Designing a nanobody against a C-type lysozyme inhibitor domain

A glutamate in a loop of the target is met by all three complementarity-determining regions (CDRs) of the starting nanobody. A second glutamate follows it, and nearby strands supply isoleucine, leucine and lysine side chains. The target is a C-type lysozyme inhibitor domain-containing protein from Alteromonadales.

Target sequence: MKVYLALIAILLSLTACSDLKTSTAYQCDDESVKLNIINNSEAELIFNNKVHVLNHEKSASGNKYISEEVLFWGKGKEAMLIIAGKKRQCTKV

Starting nanobody: QLQLVESGGGLVQAGGSMRLSCAASRNIGYRTVGWHRQAPGKQRELVAKIFIDYTKYADSVKGRFTISRDNTKNTVYLQMNSLKVEDTAVYYCAARSESSKFAYWGQGTQVTVSS

Folding the sequences together gives this model.
């Protein structure tokens, strides 16, 4: 019992230490959205159970992530999401 | 219904410049718009696309062509510089539907580059 619990704790701590991603949940109008920052240049937007890879772009204000079809632009607790031709206002959960 | 009308095509000498216009019948909104071309005997290819301020170009036109939009005129442009004979084609403007396919197409404008 003790050894088994210690091995599980060690295994869990090892997996936790290897994850450097930042994951933030937003409410965008009536939709739940998640932004996972992968590194300094890439993020993943999770919307309607689909993953959209976005590139970080320099901006004068906030954090801008864009692809050929998706814009996610966050500042503070607020963000703007444009996807499938529709603009949504987002707030951190 | 979104309708697209191309204009600005014609005959131009190699090394010259030409600007194509794509006028939309209503607000394009946040749709991706692309310029495509079809040369004789070839398949239609994407030349350039624009989404908000994101742009992407085919390698064959990079540095010579510029896509832009004027939201006040509901119009997308293709500025073509340093034209080559191989740029001769029918040029089509297209906008993406909500299904992410280019679904709204203009009827095309002919561009002919002579040597």
């Amino acid at each position: 019992m003790k050894v088994y619990l210690a091995l599980i704790a060690i295994l869990l701590s090892l997996t936790a230490c290897s994850d450097l991603k930042t994951s933030t949940a937003y409410q965008c109008d009536d939709e739940s959205v998640k932004l996972n920052i992968i590194n300094n240049s890439e993020a993943e937007l999770i919307f309607n159970n689909k993953v959209h890879v976005l590139n970080h772009e320099k901006s004068a204000s906030g954090n801008k992530y864009i692809s050929e079809e998706v814009l996610f632009w966050g500042k503070g607790k607020e963000a703007m999401l444009i996807i499938a031709g529709k603009k949504r206002q987002c707030t951190k959960v | 219904q979104l309708q697209l009308v191309e204009s600005g095509g014609g005959l131009v000498q190699a090394g010259g410049s030409m600007r194509l216009s794509c006028a939309a019948s209503r607000n394009i909104g946040y749709r991706t718009v692309g310029w495509h071309r079809q040369a004789p005997g070839k398949q239609r290819e994407l030349v350039a696309k624009i989404f908000i301020d994101y742009t992407k170009y085919a390698d064959s036109v990079k540095g010579r062509f510029t896509i832009s939009r004027d939201n006040t005129k509901n119009t997308v442009y293709l500025q073509m510089n340093s034209l080559k004979v191989e740029d001769t084609a029918v040029y089509y403007c297209a906008a993406r539907s909500e299904s992410s396919k280019f679904a709204y197409w203009g009827q095309g404008t002919q561009v002919t580059v002579s040597s």

Every structure and binding outcome here is a prediction, with no measurement behind it. Numbering runs sequentially along each chain rather than by an antibody scheme.

Initially, the binder's Lys49 and Arg96 form salt bridges with that first glutamate, target Glu68, while binder Thr32 hydrogen-bonds to its backbone. Each step makes substitutions in the template, the best design so far, which is replaced only when a variant does better.

Once Phe51Leu/Asp53Thr/Ser100Thr is made, the binder is predicted to grip far more loosely than the template. In CDR2, Phe51 lies against target Ile66, Leu71, Ile82 and the Glu68 to Val70 loop, and Asp53 pairs with target Lys64. In CDR3, Ser100 hydrogen-bonds to target Glu69. The variant cannot be placed reliably, and no single substitution can be blamed.

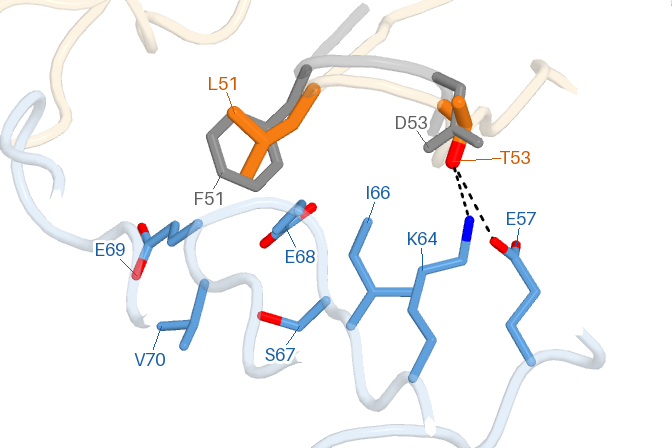
Phe51Leu and Asp53Thr near target Lys64, Ile66 and Glu68, with old side chains gray, new ones orange and target residues blue. Only one of the repeated predictions is pictured each time, with dashes for its possible hydrogen bonds; the text follows the consensus of the predictions, so the two can differ.

For Tyr30Gly/Phe51Val/Arg96Lys, modelled binding deteriorates sharply. The template's Tyr30, in CDR1, rests on target Ile82, Gly85 and Lys87, and its Arg96, in CDR3, bridges both loop glutamates. No convincing complex emerges, plausibly because losing two aromatic rings removes much of the packing surface.

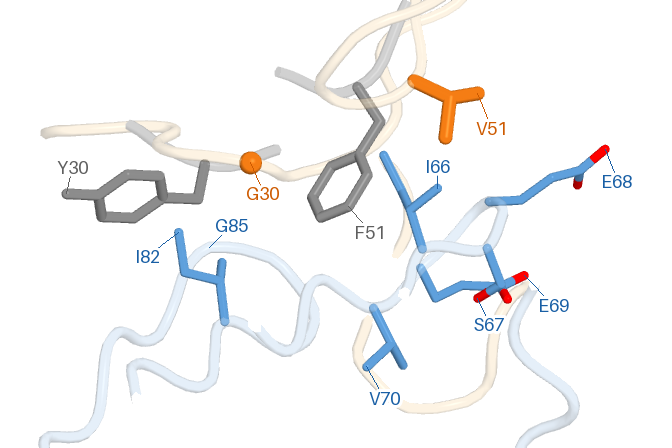
Phe51Val and Tyr30Gly near target Ile66, Ile82 and Gly85.

Following Ser100Tyr, the nanobody is expected to bind about as strongly as before. The hydrogen bond to target Glu69 gives way to packing against Glu69 and Ala84, apparently an even trade.

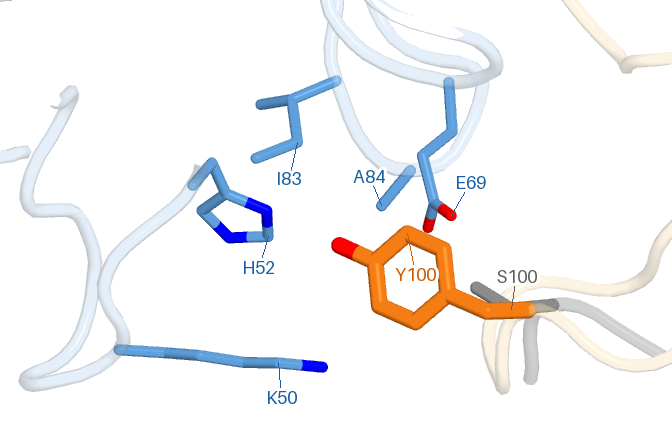
Ser100Tyr near target Glu69, Ile83 and Ala84.

When Ser100Gly is introduced, predicted binding holds about steady. Glycine only grazes target Glu69, and binder Ile52 loses touch with target Ile82. The serine's hydrogen bond seems dispensable, as is common where water can take a partner's place.

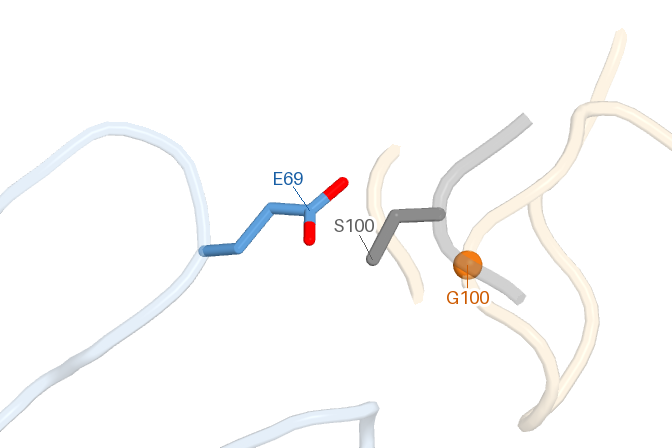
Ser100Gly beside target Glu69.

The next step tries Phe51Tyr/Ser100Arg, and binding drops steeply in the model. One substitution adds a hydroxyl to the ring lying on the target's hydrophobic patch, and the other puts a positive charge near target Glu69. With no dependable structure, the new contacts are unknown, though the tolerance at binder position 100 casts suspicion on the tyrosine.

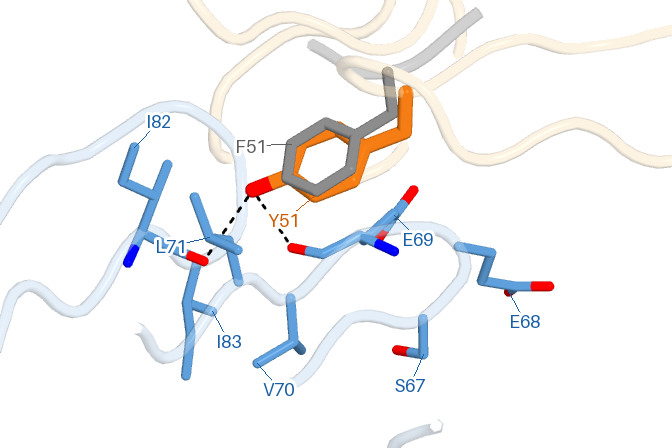
Phe51Tyr near target Val70, Leu71 and Ile82.

After Glu98Asp/Ser100Gln, computed affinity is about the same. Either acid at binder position 98 just brushes target Ala84, and glutamine leans on target Glu69 in place of the hydrogen bond. This stretch of CDR3 appears permissive.

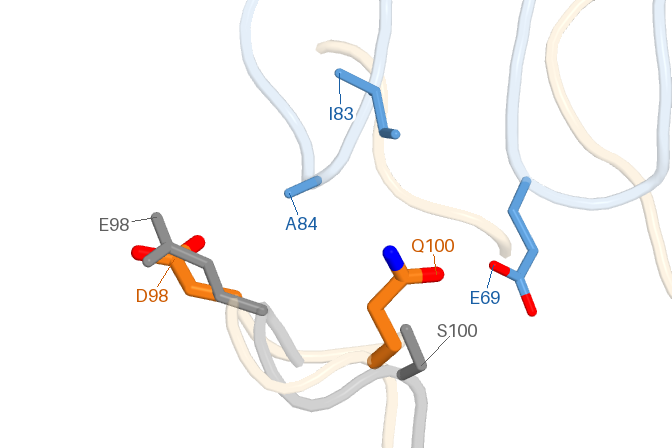
Ser100Gln and Glu98Asp near target Glu69, Ile83 and Ala84.

Once Arg31Gln is made, the binder is predicted to grip far more tightly, and this variant becomes the template. The CDR1 arginine has no lasting target contact, and glutamine only skims target Gly85, so contacts do not explain the gain. Removing a positive charge in the vicinity of target Lys86 and Lys87 may ease repulsion.

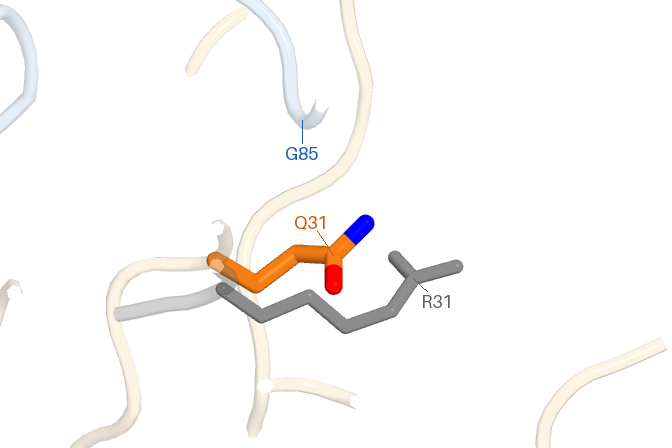
Arg31Gln beside target Gly85.

With Phe51Tyr/Asp53Phe/Tyr54Phe, modelled binding deteriorates severely, leaving no trustworthy arrangement of the two chains. Besides adding the hydroxyl at position 51, the binder gives up the charge that pairs with target Lys64. It also loses the hydroxyl of Tyr54, a residue that lies along target Ile66, Ser67 and Glu68.

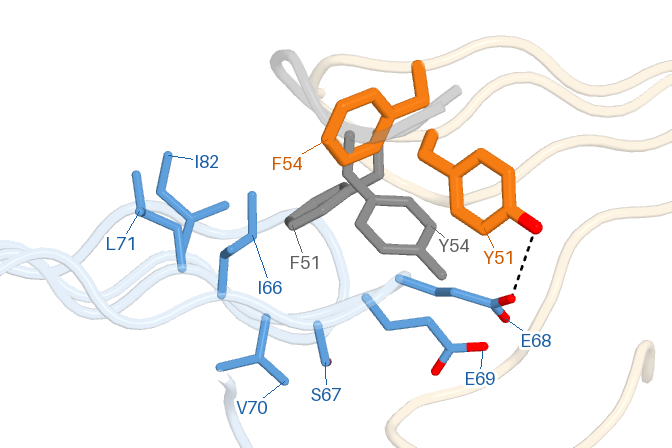
Phe51Tyr and Tyr54Phe near target Ile66, Glu68 and Leu71.

Following Arg96Pro, the nanobody is expected to bind more weakly. Proline makes no stable target contact, so arginine's salt bridges to target Glu68 and Glu69 vanish, along with the hydrogen bond from binder Ser100. A new bridge from binder Lys56 to Glu68 evidently does not compensate. The cost could lie in the lost contacts or in proline's constraint on the CDR3 backbone.

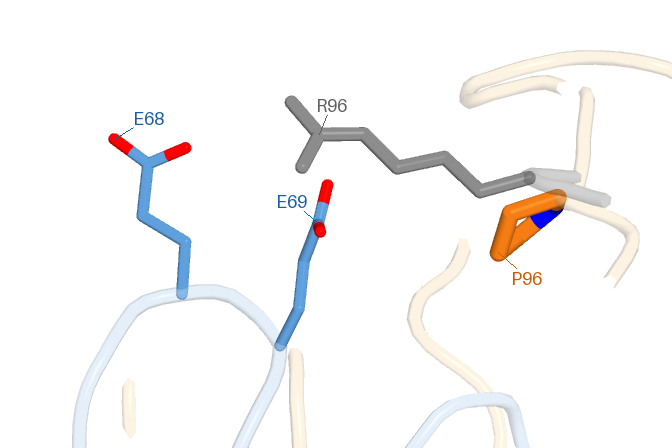
Arg96Pro near target Glu68 and Glu69.

When Lys49Ser/Phe51Arg/Tyr54Ser enters the template, predicted binding declines greatly, and the binder's placement becomes uncertain. These substitutions remove a salt bridge to target Glu68, strip two rings from CDR2 and offer a charge to the hydrophobic patch. Any of these could be costly.

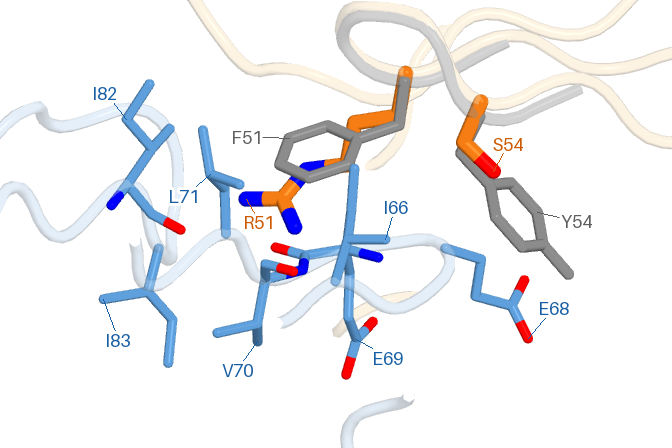
Phe51Arg and Tyr54Ser, laid onto the earlier design's pose, near target Ile66, Glu68 and Leu71.

Trying Gln31Arg/Arg96His/Phe102Trp brings a large drop in modelled binding. Histidine scarcely reaches target Glu69, the arginine's salt bridges are gone, and target Glu68 also loses its hydrogen bond from binder Thr32 and its packing with binder Lys49. Neither ring at binder position 102 engages the target. Because this step reverses the favorable Arg31Gln, it says little about histidine itself.

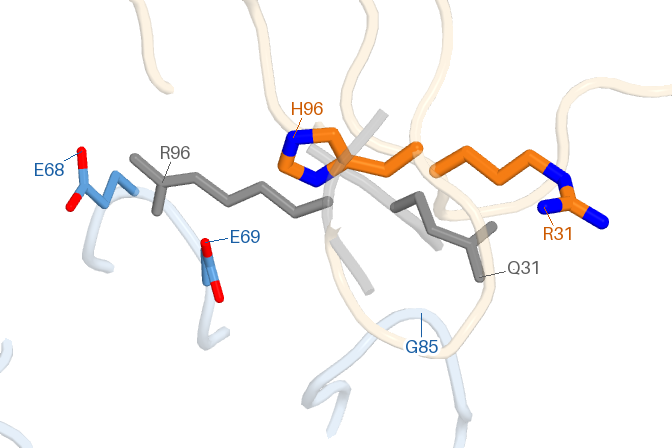
Arg96His and Gln31Arg near target Glu68, Glu69 and Gly85.

After Tyr30Thr/Asp53Gly/Tyr54Asp, computed affinity is far lower, with no well-defined complex. The template's Tyr30 covers target Ile82 and Gly85 through Lys87, a span that threonine probably cannot match. The binder also loses its partner for target Lys64 and gains an acid that might repel target Glu68.

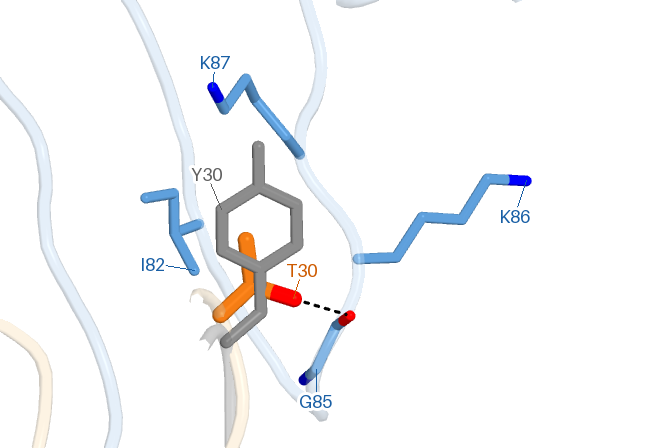
Tyr30Thr near target Ile82, Gly85, Lys86 and Lys87.

Once Gly29Ala/Ser97Asp is made, the binder is predicted to grip more tightly, and both substitutions join Gln31 in the template. Neither position holds a target contact before or after, so the cause is unclear. Alanine may stiffen CDR1, or aspartate may alter the charge balance of CDR3.

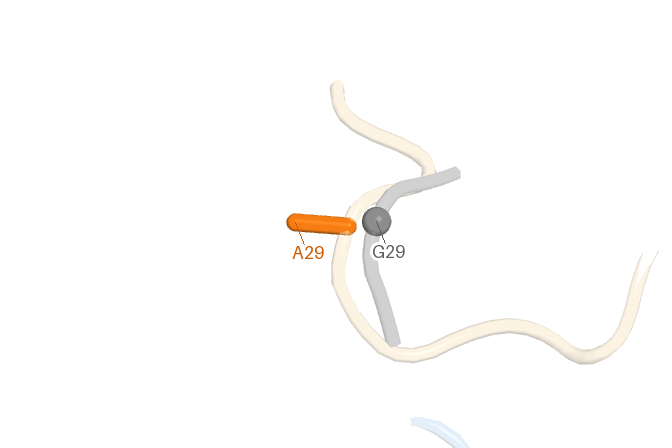
Gly29Ala, with no target residue close enough to draw.

For Tyr30Glu/Thr32Asp, modelled binding deteriorates. Binder Glu30 gains a salt bridge to target Lys87 and a backbone hydrogen bond to Gly85, and binder Glu98 now pairs with target Arg88. However, the ring is gone, binder Tyr54 leaves target Ile66, and Asp32 trades threonine's hydrogen bond for a place against the like-charged target Glu69. New polar contacts need not add up to a better design.

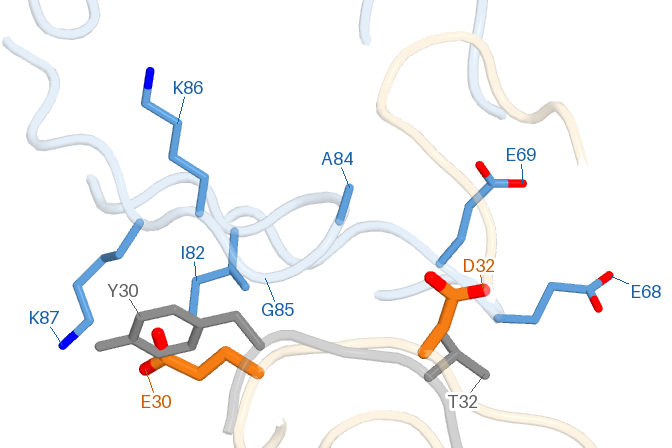
Tyr30Glu and Thr32Asp near target Glu68, Glu69, Ile82 and Lys87.

Following Tyr30Gln/Thr32His/Phe51Tyr, the nanobody is expected to bind far more weakly. Both rings that meet target Ile82 are altered, and a bulkier residue replaces the threonine bonded to target Glu68. The resulting complex is too uncertain to interpret.

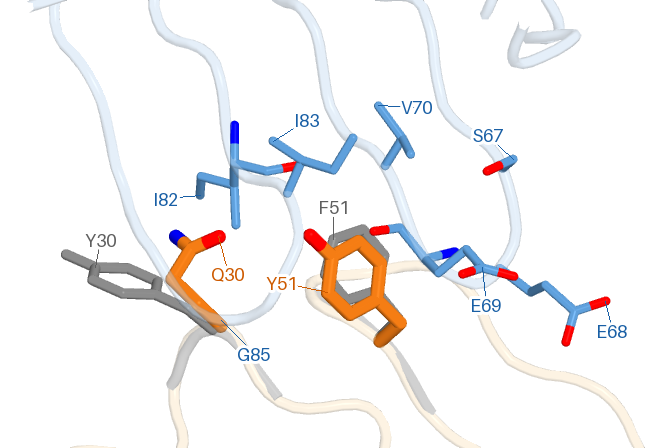
Phe51Tyr and Tyr30Gln, laid onto the earlier design's pose, near target Glu69, Ile82 and Gly85.

When Tyr54Val/Arg96His/Glu98Pro is introduced, predicted binding holds roughly steady, so the template stays. Valine keeps contact with target Ile66 and Glu68, and binder Ile52 takes over from Phe51 against Ile66. Proline, like the glutamate it replaces, hardly meets target Ala84. The binder's Arg96 salt bridges and Thr32 hydrogen bond disappear, which suggests they are not essential in this combination.

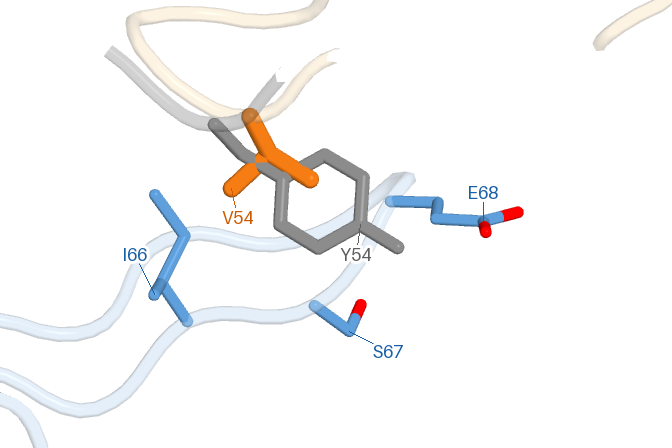
Tyr54Val near target Ile66, Ser67 and Glu68.

Another step tries Tyr30Arg/Asp53Gly/Tyr54Leu, and binding falls heavily in the model. Arginine keeps much of tyrosine's footprint but brings its positive charge close to target Lys87. Glycine forfeits the bridge to target Lys64, leucine misses target Ile66, and binder Arg96 lets go of target Glu68. Poorer charge matching is a plausible contributor.

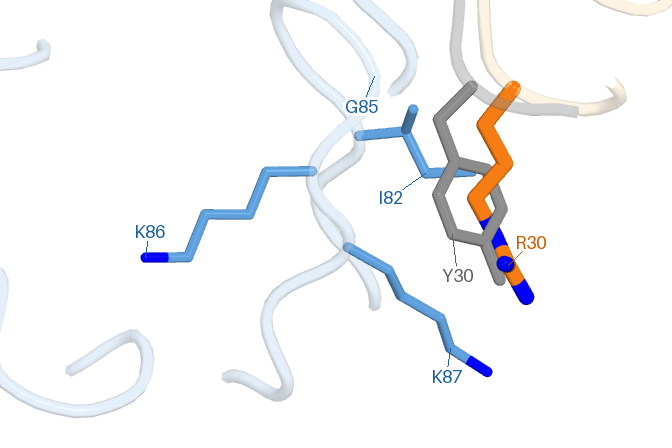
Tyr30Arg near target Ile82, Gly85 and Lys87.

After Thr32Pro/Tyr54Val/Arg96His, computed affinity is higher, and all three substitutions enter the template. Pro32 and His96 settle against target Glu69, replacing a hydrogen bond and salt bridges with packing. Val54 touches target Ile66 and Glu68, binder Ile52 also reaches Ile66, and binder Tyr30 gains a backbone hydrogen bond to target Gly85. The same valine and histidine are neutral alongside Glu98Pro, which hints at a benefit from Pro32, although keeping Glu98 could matter too.

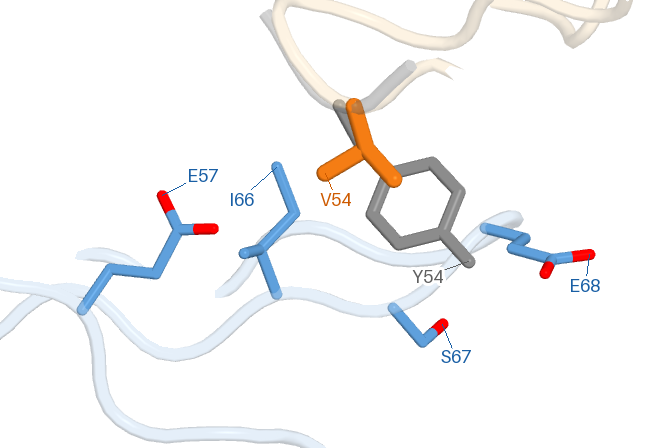
Tyr54Val near target Glu57, Ile66, Ser67 and Glu68.

Once Phe51Tyr is made alone, the binder is predicted to grip far more loosely, and no credible complex remains. Here a single hydroxyl accounts for the loss. Phenylalanine probably fits so closely among target Ile66, Val70, Leu71 and Ile82 that an added polar group finds neither room nor a partner.

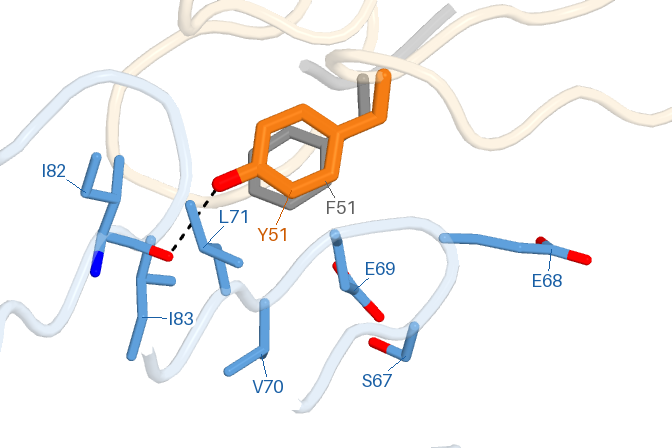
Phe51Tyr near target Glu69, Val70, Leu71 and Ile82.

The best design therefore carries Gly29Ala/Arg31Gln/Thr32Pro/Tyr54Val/Arg96His/Ser97Asp. It is predicted to bind far better than the starting nanobody, and its interface is modelled with confidence.

Final nanobody: QLQLVESGGGLVQAGGSMRLSCAASRNIAYQPVGWHRQAPGKQRELVAKIFIDVTKYADSVKGRFTISRDNTKNTVYLQMNSLKVEDTAVYYCAAHDESSKFAYWGQGTQVTVSS

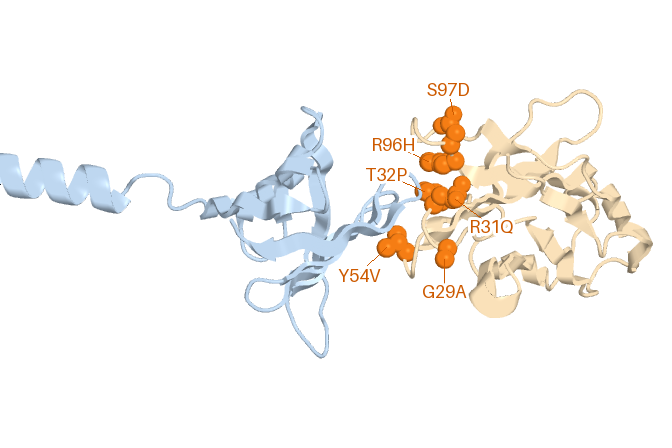
The whole final complex, with the target pale blue, the binder pale orange and side chains that differ from the start as orange spheres.

The predictions favor a binder that keeps Phe51, with Ile52 beside it, on the target's hydrophobic patch. They also favor Tyr30 across target Ile82 and Gly85 to Lys87, Lys49 opposite target Glu68, and Asp53 opposite target Lys64, although these three are only ever changed alongside other residues. Around target Ile66 and the acidic loop, compact packing from the binder's Pro32, Val54 and His96 works as a set. Away from the main contacts, glutamine is strongly preferred to arginine at binder position 31, Ala29 and Asp97 help as a pair, and position 100 accepts small or large neutral residues.

The clearest things to avoid, according to the models, are tyrosine at binder position 51 and proline at 96. Combinations that remove the ring at position 30, or bring like charges close to target Lys87 or the loop glutamates, are also disfavored.